# Side-chain swaps in an antibody Fv against a putative pre-16S rRNA nuclease

Target, a putative pre-16S rRNA nuclease from Planctomycetota (possibly a single domain): MRFLAVDFGEKRTGLAVCDEKETMAFPLTVLEGQGGLANRIAKIAKEEQAQGFVMGLPLNMDGTEGDRAARVRHFTEKLSQVTDLPVFFHDERLSSFEAENKLAGHLTRKKKKKHLDAVAAAGILESFLQKRREMPED

Starting Fv: VH: QITLKESGPTLVKPTQTLTLTCTVSGFSLKYRDINWIRQPPGKALEWLGVIKLRGKKRYNAAFMSRLTITKDNSKNQVVLTMNNMDPVDTATYYCARLYNLSTSWAFDYWGQGTLVTVSS VL: DIQMTQSPSSLSASVGDRVTITCKASQDISKYLAWYQQKPGKAPKLLIYDASFRKTGVPDRFSGSGYGTDFTFTISSLQPEDIATYFCQQGSRLPLTFGQGTKLEIK

Predicted starting complex, target first:
């Protein structure tokens, strides 16, 4: 299944895709702002021939959901109003750490922060794909 | 508008095979899991099984030997087949859609249900 | 299998009352609990998912809480249209299992 991963942020939203065989995740792009964001993501999903969304769910350190998770759920509700693709939530905590570590040696400038948002989305997607390989559900 | 509707016989004799069809509208079966759930009169709901969006099936072990779930995405139909019906299988049978925004198994849309009576 | 024990089995209350229904799982199910409303002759309607999240369109008077094994469903101010049976459902492990339900009546 080809997934489009979404790392939702109020200022910037990172996107990543995987291949149909679920072997690797790739950074795709970063969307700035929230204007028409659900429609913009749905359009990209159609262009990329995505078959489902992976939504990063930012949990607190104790595994509970706070304000950021609530905003992600609210946005995902808007997204589901403009597309029928299935949605899969994934715990964002572990994947974001790994993506940032890969770029640690080069992470010093704001313009590289934009690039990092797409890499962070790819980290979420790679973590999700790893979980699917370990526990194949469908 | 999202709908699910169960259809099939309302009376079945013991030992016969039950076949129920769930017809869906307003969404695609290639994007959603469909579950079968039944409610015996005066008792709790019982989960029977699921056919997942890519066609994989999971059954409740209590019914696994008699239960088959299939689907045809182009016809918007999910079919339940249950062999060797017994009077204890008398229940209202529902098909239900897995809720897209839950992080667990929950069902946002259900059919109206169909009462199946198993008696001589 | 995970047993879902719901209490009370029936409840009678007046309009405007606070109503509380509890559900206990035989094993830890984290937050993976749903609450449904079912009126006679009708399909179940999802009210609460993931223990505490209201489905879109569900009135604010309905709420849920809990984690692990002990869960609570609350109607803050009972309305006449809330006459129904309410049940919990665990969504953590297959087979999915349901509470027996609570019949709610208005005095």
């Amino acid at each position: 299944m080809r997934f489009l991963a979404v790392d939702f942020g109020e200022k910037r939203t990172g996107l990543a895709v995987c291949d149909e065989k679920e072997t690797m995740a790739f950074p795709l792009t970063v969307l700035e702002g929230q204007g028409g964001l659900a429609n913009r993501i749905a359009k990209i999903a159609k262009e990329e021939q995505a078959q489902g969304f992976v939504m990063g769910l930012p949990l607190n350190m104790d595994g509970t959901e706070g304000d950021r998770a609530a905003r992600v759920r609210h946005f995902t509700e808007k997204l589901s109003q403009v597309t029928d693709l299935p949605v899969f939530f994934h715990d964002e905590r572990l994947s974001s750490f790994e993506a940032e570590n890969k770029l640690a040696g080069h992470l010093t400038r704001k313009k590289k922060k934009k690039h990092l948002d797409a890499v962070a989305a790819a980290g979420i997607l790679e973590s999700f794909l790893q979980k699917r390989r370990e526990m194949p559900e469908d | 508008q999202i709908t699910l509707k169960e259809s099939g016989p309302t009376l079945v004799k013991p030992t016969q095979t039950l076949t129920l069809t769930c017809t869906v509208s307003g969404f695609s079966l290639k994007y959603r899991d469909i579950n079968w759930i039944r409610q015996p009169p005066g008792k709790a709901l019982e989960w029977l099984g699921v056919i997942k969006l890519r066609g994989k099936k999971r059954y409740n072990a209590a019914f696994m030997s008699r239960l088959t779930i299939t689907k045809d995405n182009s016809k918007n139909q999910v079919v339940l087949t249950m062999n060797n019906m017994d009077p204890v299988d008398t229940a209202t049978y529902y098909c239900a859609r897995l809720y897209n925004l839950s992080t667990s198994w929950a069902f946002d849309y259900w059919g109206q249900g169909t009462l199946v009576t198993v008696s001589s | 299998d995970i047993q879902m024990t719901q209490s009370p089995s029936s409840l009678s209350a007046s309009v405007g009352d606070r109503v509380t229904i509890t559900c206990k799982a035989s094993q830890d199910i984290s937050k993976y609990l749903a609450w449904y409303q079912q009126k006679p002759g009708k399909a179940p309607k999802l009210l609460i998912y993931d223990a505490s999240f209201r489905k879109t369109g569900v009135p604010d008077r309905f709420s849920g809480s809990g984690y692990g094994t002990d869960f609570t469903f609350t109607i803050s101010s009972l309305q006449p249209e809330d006459i129904a049976t309410y049940f919990c459902q665990q969504g953590s492990r297959l087979p999915l299992t349901f509470g027996q339900g609570t019949k709610l009546e208005i005095k």

The site spanned a target helix bearing Arg73 and Glu77, the loop and strand from Asp84 to Phe89, a loop around Glu65, and the acidic tail ending in Glu137 and Asp138. Heavy- and light-chain residues carry the prefixes H: and L:, target residues have none, and numbering is sequential along each chain. Each variant was made from the best design so far, called the parent. All structures and binding effects described here were computed, and none was measured.

## CDR-H2 and the Pro86 surface

Relative to the parent, H:Leu53Gly greatly weakened the predicted association with the target. The leucine, in CDR-H2, had rested against Pro86, and the variant could not be placed reliably on the target. Glycine offers no side chain to cover the proline ring and makes the backbone more flexible, either of which could have contributed.

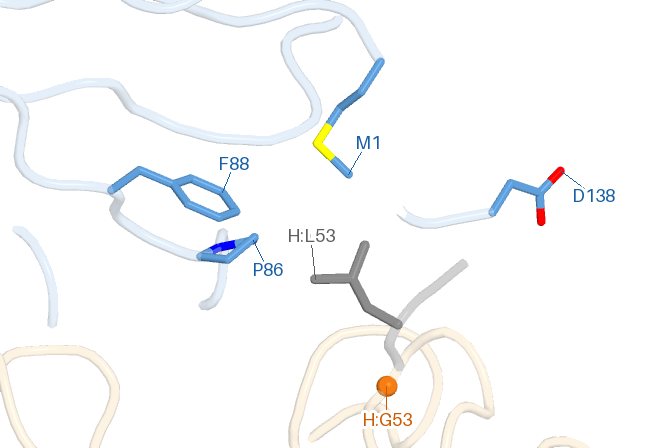
H:Leu53Gly near Met1, Pro86, Phe88 and Asp138, with the old side chain in gray, the new residue in orange and target residues in blue. Only one of the repeated predictions is pictured each time, with dashes for its possible hydrogen bonds; a bond that most other predictions lack is treated as absent in the text.

H:Leu53Asn + L:Tyr49Glu produced much weaker modelled binding. The first swap put a polar amide where leucine had met Pro86, and the second placed an acid at a framework position that had only grazed Arg73. No dependable binding geometry emerged. Asparagine may have suited the nonpolar proline poorly, but its effect could not be separated from that of the glutamate.

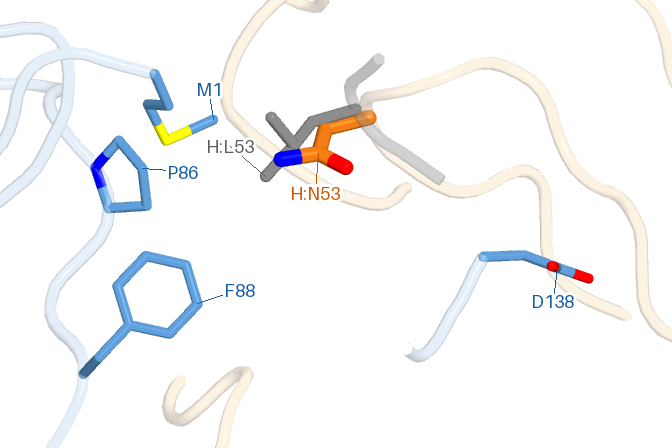
H:Leu53Asn with target residues Met1, Pro86, Phe88 and Asp138.

H:Leu53Tyr + H:Asn100Met was predicted to render the Fv far less potent at binding. H:Asn100, in CDR-H3, had lain against Pro86 and Val87 and formed a hydrogen bond to the Val87 backbone. Methionine lacks the amide for that bond, while tyrosine needs more room than leucine beside Pro86. Both explanations remained tentative because the variant's placement was uncertain.

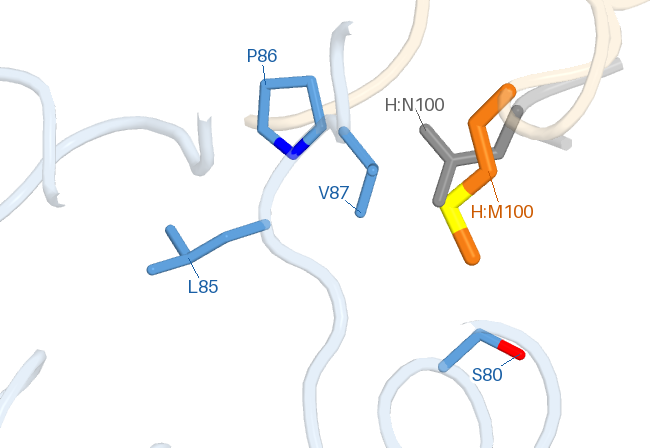
H:Asn100Met with target residues Ser80, Leu85, Pro86 and Val87.

## Around Glu65, Arg73 and Asp84

When introduced into the starting Fv, L:Lys31Asn severely impaired predicted binding. This CDR-L1 lysine had formed a salt bridge with Glu65 while lying close to the like charge of Arg73. Asparagine instead hydrogen-bonded to Glu65, and the framework residue L:Tyr67 gained contact with Thr64. In this parent, the salt bridge appeared to be worth more than the new contacts and any relief from repulsion.

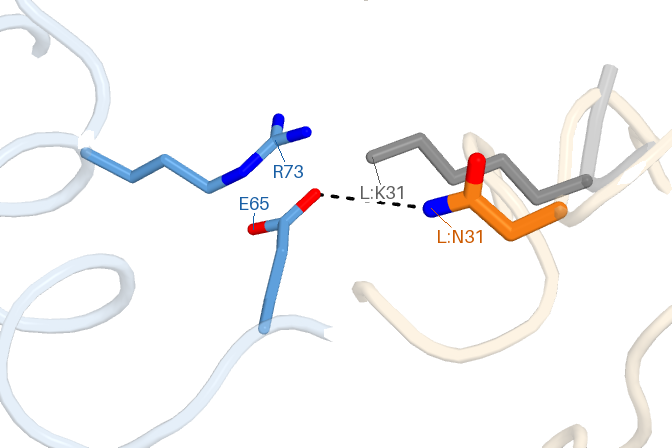
L:Lys31Asn with target residues Glu65 and Arg73.

The H:Ser102Phe + L:Phe53Glu variant was expected to bind far less strongly. H:Ser102 had made only marginal contact with Phe89, whereas L:Phe53, in CDR-L2, had lain against Glu65 and Arg73. The model gave no trustworthy arrangement for the variant. Crowding in CDR-H3, loss of the light-chain ring and a new negative charge near Glu65 were all possible causes.

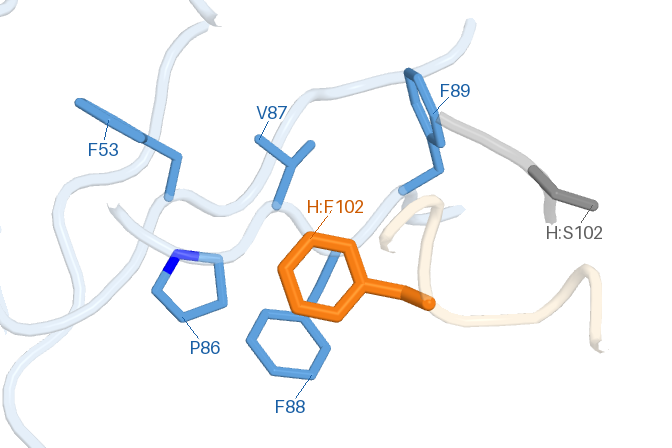
H:Ser102Phe, laid onto the parent's pose, with the target's Phe53, Pro86, Val87, Phe88 and Phe89.

Compared with the parent, H:Arg32His + L:Asp50Ser sharply weakened the computed association. H:Arg32, in CDR-H1, had held Asp84 through a salt bridge and a hydrogen bond to its backbone, and L:Asp50, in CDR-L2, had paired with Arg73. Mostly neutral histidine and uncharged serine would be poor substitutes in these charge pairs, although no reliable complex was available to confirm this. The starting Fv remained the parent.

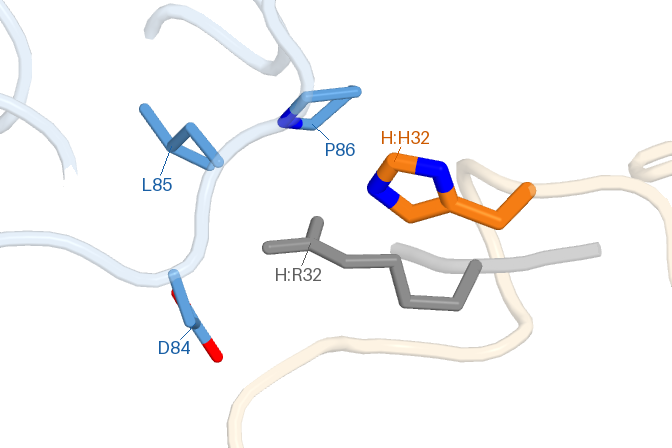
H:Arg32His with target residues Asp84, Leu85 and Pro86.

## CDR-H3 and Phe89

H:Thr103Ile + H:Trp105Arg produced tighter predicted binding and became the parent. Both threonine and isoleucine contacted Phe89, and the more hydrophobic isoleucine plausibly made a better partner for the ring. Neither residue at H:105 touched the target consistently. Meanwhile, H:Leu101 lost contact with Thr76, and L:Thr56 lost its hydrogen bond to Glu77. The contacts therefore did not fully explain the gain, and neither swap could be credited alone.

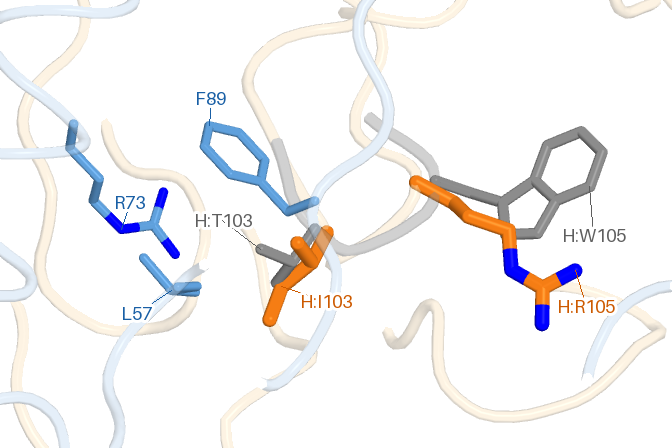
H:Thr103Ile + H:Trp105Arg with target residues Leu57, Arg73 and Phe89.

## Glu22 and the Arg73 helix

H:Arg54Phe + L:Asp50Glu rendered the Fv a much less potent binder in the model. In the parent, H:Arg54 of CDR-H2 had contacted Met1 and formed a salt bridge with Glu22, despite sitting near Arg132. L:Asp50 had nestled against Arg73 in a salt bridge. Phenylalanine could not pair with Glu22, and glutamate, although still acidic, may have been too long for the fit at Arg73. The variant's own contacts could not be established.

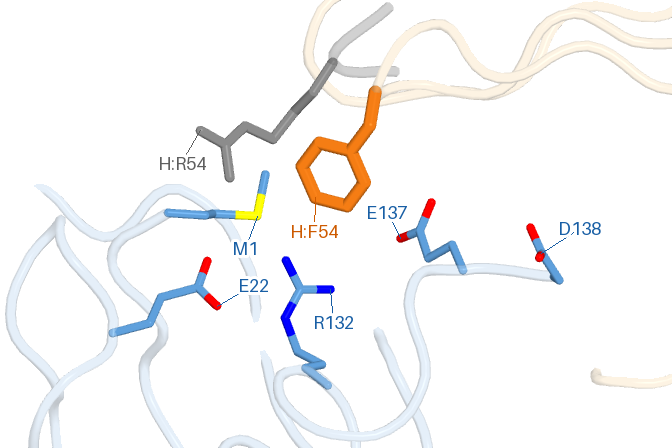
H:Arg54Phe with target residues Met1, Glu22, Arg132, Glu137 and Asp138.

Introduced into the same parent, H:Leu101Ile + L:Phe53Leu greatly impaired computed binding. H:Leu101 had fitted against Glu77, Ser80 and Val87, and L:Phe53 against Glu65 and Arg73. Both swaps preserved hydrophobicity, yet no convincing complex resulted. Shape therefore seemed to matter at one or both positions: isoleucine branches closer to the backbone than leucine, and leucine lacks the flat face of an aromatic ring.

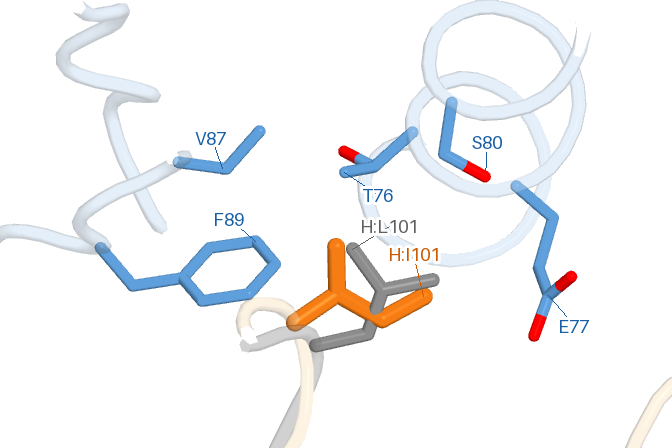
H:Leu101Ile with target residues Thr76, Glu77, Ser80, Val87 and Phe89.

The H:Leu98Gln + L:Phe53Trp variant was predicted to bind more strongly, and both swaps were carried forward. Where phenylalanine had met Glu65 and Arg73, tryptophan lay along the helix over Ala70, Arg73 and His74. Position H:98, in CDR-H3, had no persistent target contact before or after. The broader ring offered a plausible explanation, although a contribution from glutamine could not be excluded.

Other contacts shifted as well. H:Leu101 regained Thr76 and lost Val87, L:Thr56 recovered its hydrogen bond to Glu77, and H:Lys56 came against Asp138. L:Lys31 no longer lay close to Arg73.

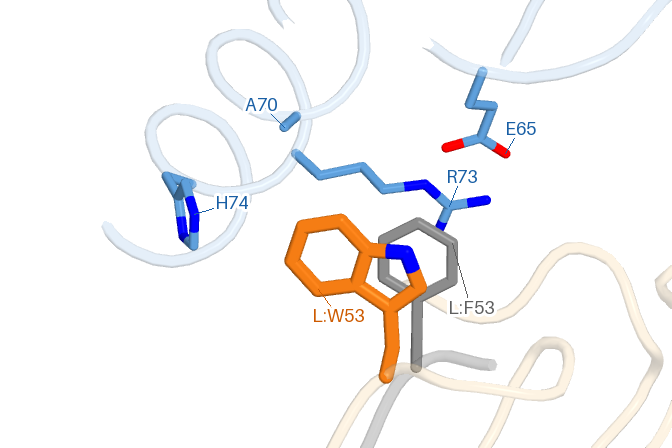
L:Phe53Trp with target residues Glu65, Ala70, Arg73 and His74.

## The acidic tail and the Glu65 loop

Relative to the new parent, H:Lys56Arg left the predicted association essentially unaltered and was not retained. Both residues at this CDR-H2 position hydrogen-bonded to the Pro136 backbone. Arginine lost the lysine's contact with Asp138, while H:Asn100 gained contact with Pro86. Either long, basic side chain seemed adequate beside the tail.

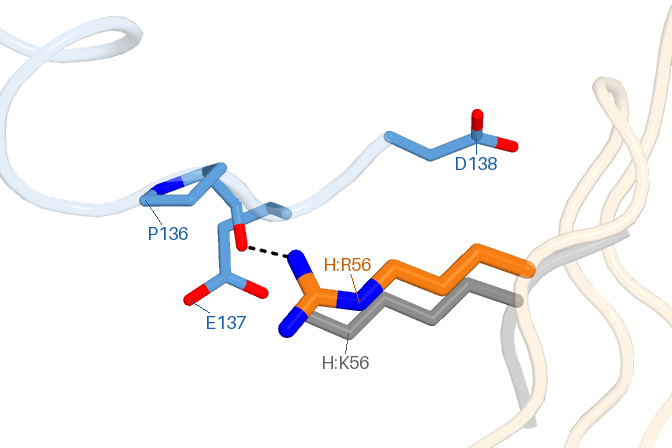
H:Lys56Arg with target residues Pro136, Glu137 and Asp138.

L:Lys31Asn, tried again in this parent, produced tighter modelled binding and was kept. Lysine had lain against Glu65 in a salt bridge and hydrogen-bonded to the Gly63 backbone. Asparagine formed a hydrogen bond to Glu65, and L:Tyr67 took over the bonding to Gly63.

The same swap had been strongly unfavorable in the starting Fv. The intervening swaps may have repositioned the light chain so that a short, neutral side chain fitted better, but the contacts did not establish the cause of the reversal.

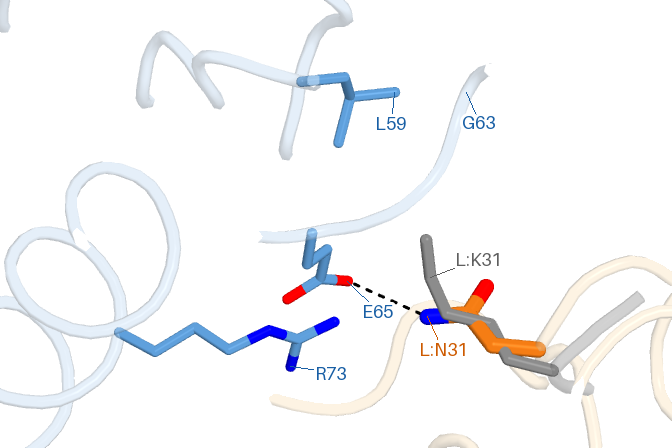
L:Lys31Asn with target residues Leu59, Gly63, Glu65 and Arg73.

## The helix face around Glu77

H:Leu101Ala + L:Tyr49Glu was expected to make the Fv far less potent at binding. Leucine had covered Thr76, Glu77 and Ser80, whereas alanine contacted Phe89 and formed a backbone-to-backbone hydrogen bond with Val87. Glutamate at L:49, like tyrosine, only brushed Arg73.

H:Arg105 gained a salt bridge with Glu137, but L:Asp50 came near the like-charged Glu65. L:Asn31 lost its bond to Glu65, and L:Tyr67 lost both Gly63 and Thr64. These scattered changes suggested that the Fv had shifted on the target at the light chain's expense, and the parent was retained.

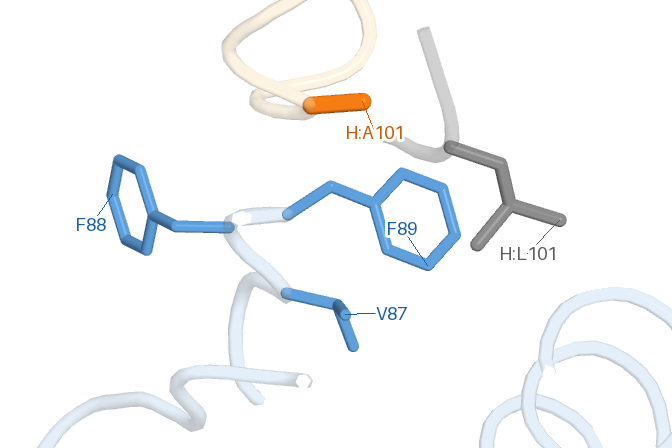
H:Leu101Ala, with the parent laid onto the variant's pose, beside target residues Val87, Phe88 and Phe89.

When introduced together, L:Tyr49Phe + L:Thr56Asn had no appreciable effect on predicted binding, and the parent stayed in place. Contact between L:49 and Arg73 remained marginal. At L:56, in CDR-L2, the hydrogen bond to Glu77 gave way to a glancing contact, suggesting that neither this bond nor the tyrosine hydroxyl was essential.

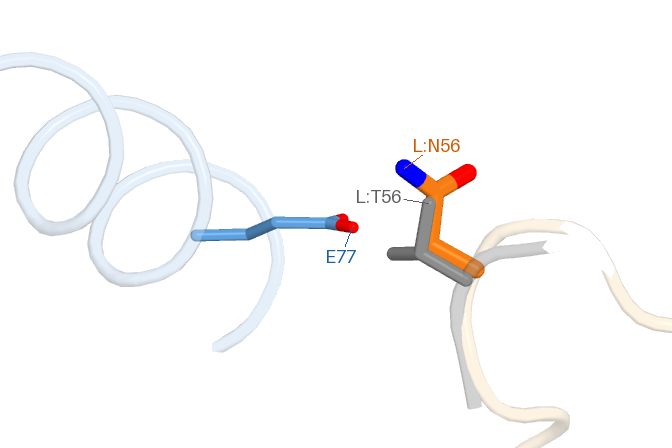
L:Thr56Asn with target residue Glu77.

## The interface as a whole

The best design carried H:Leu98Gln + H:Thr103Ile + H:Trp105Arg + L:Lys31Asn + L:Phe53Trp. It was predicted to bind far better than the starting Fv, and its interface was modelled with confidence.

Final Fv: VH: QITLKESGPTLVKPTQTLTLTCTVSGFSLKYRDINWIRQPPGKALEWLGVIKLRGKKRYNAAFMSRLTITKDNSKNQVVLTMNNMDPVDTATYYCARQYNLSISRAFDYWGQGTLVTVSS VL: DIQMTQSPSSLSASVGDRVTITCKASQDISNYLAWYQQKPGKAPKLLIYDASWRKTGVPDRFSGSGYGTDFTFTISSLQPEDIATYFCQQGSRLPLTFGQGTKLEIK

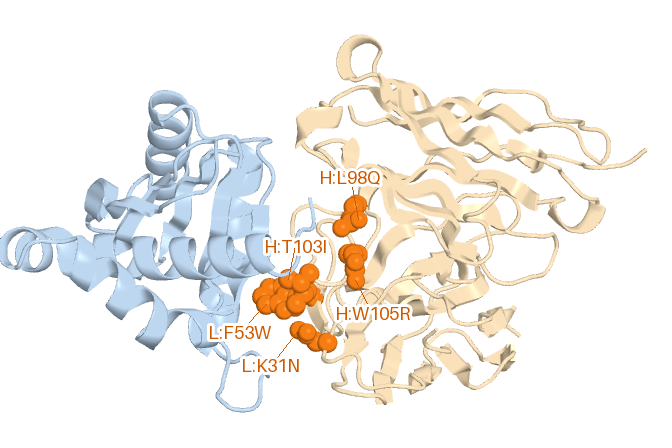
The final complex, with the target in pale blue, the Fv in pale orange and side chains that differ from the start as orange spheres.

The predictions favored well-fitted nonpolar side chains: leucine at H:53 against Pro86 and Met1, leucine at H:101 along the helix, isoleucine at H:103 against Phe89, and tryptophan at L:53 over Ala70, Arg73 and His74. Of these positions, only H:53 was tested alone. The isoleucine and tryptophan arrived with H:Arg105 and H:Gln98, respectively, which may have helped indirectly.

The favored polar contacts joined H:Arg32 to Asp84, H:Arg54 to Glu22, L:Asp50 to Arg73 and H:Asn100 to the Val87 backbone, with lysine or arginine at H:56 beside the acidic tail. Asparagine at L:31 was preferred opposite Glu65 only in the later parent, where L:Tyr67 then bonded to Gly63.

The predictions argued against removing the H:53 side chain. They also disfavored paired swaps that disturbed the charge pairs at Asp84, Glu22 or Arg73, replaced H:Asn100 or H:Leu101, removed the aromatic ring at L:53, or introduced phenylalanine at H:102 or glutamate at L:49. Matching charge or hydrophobicity alone did not appear sufficient, and the preferred side chain could depend on both its shape and the rest of the Fv.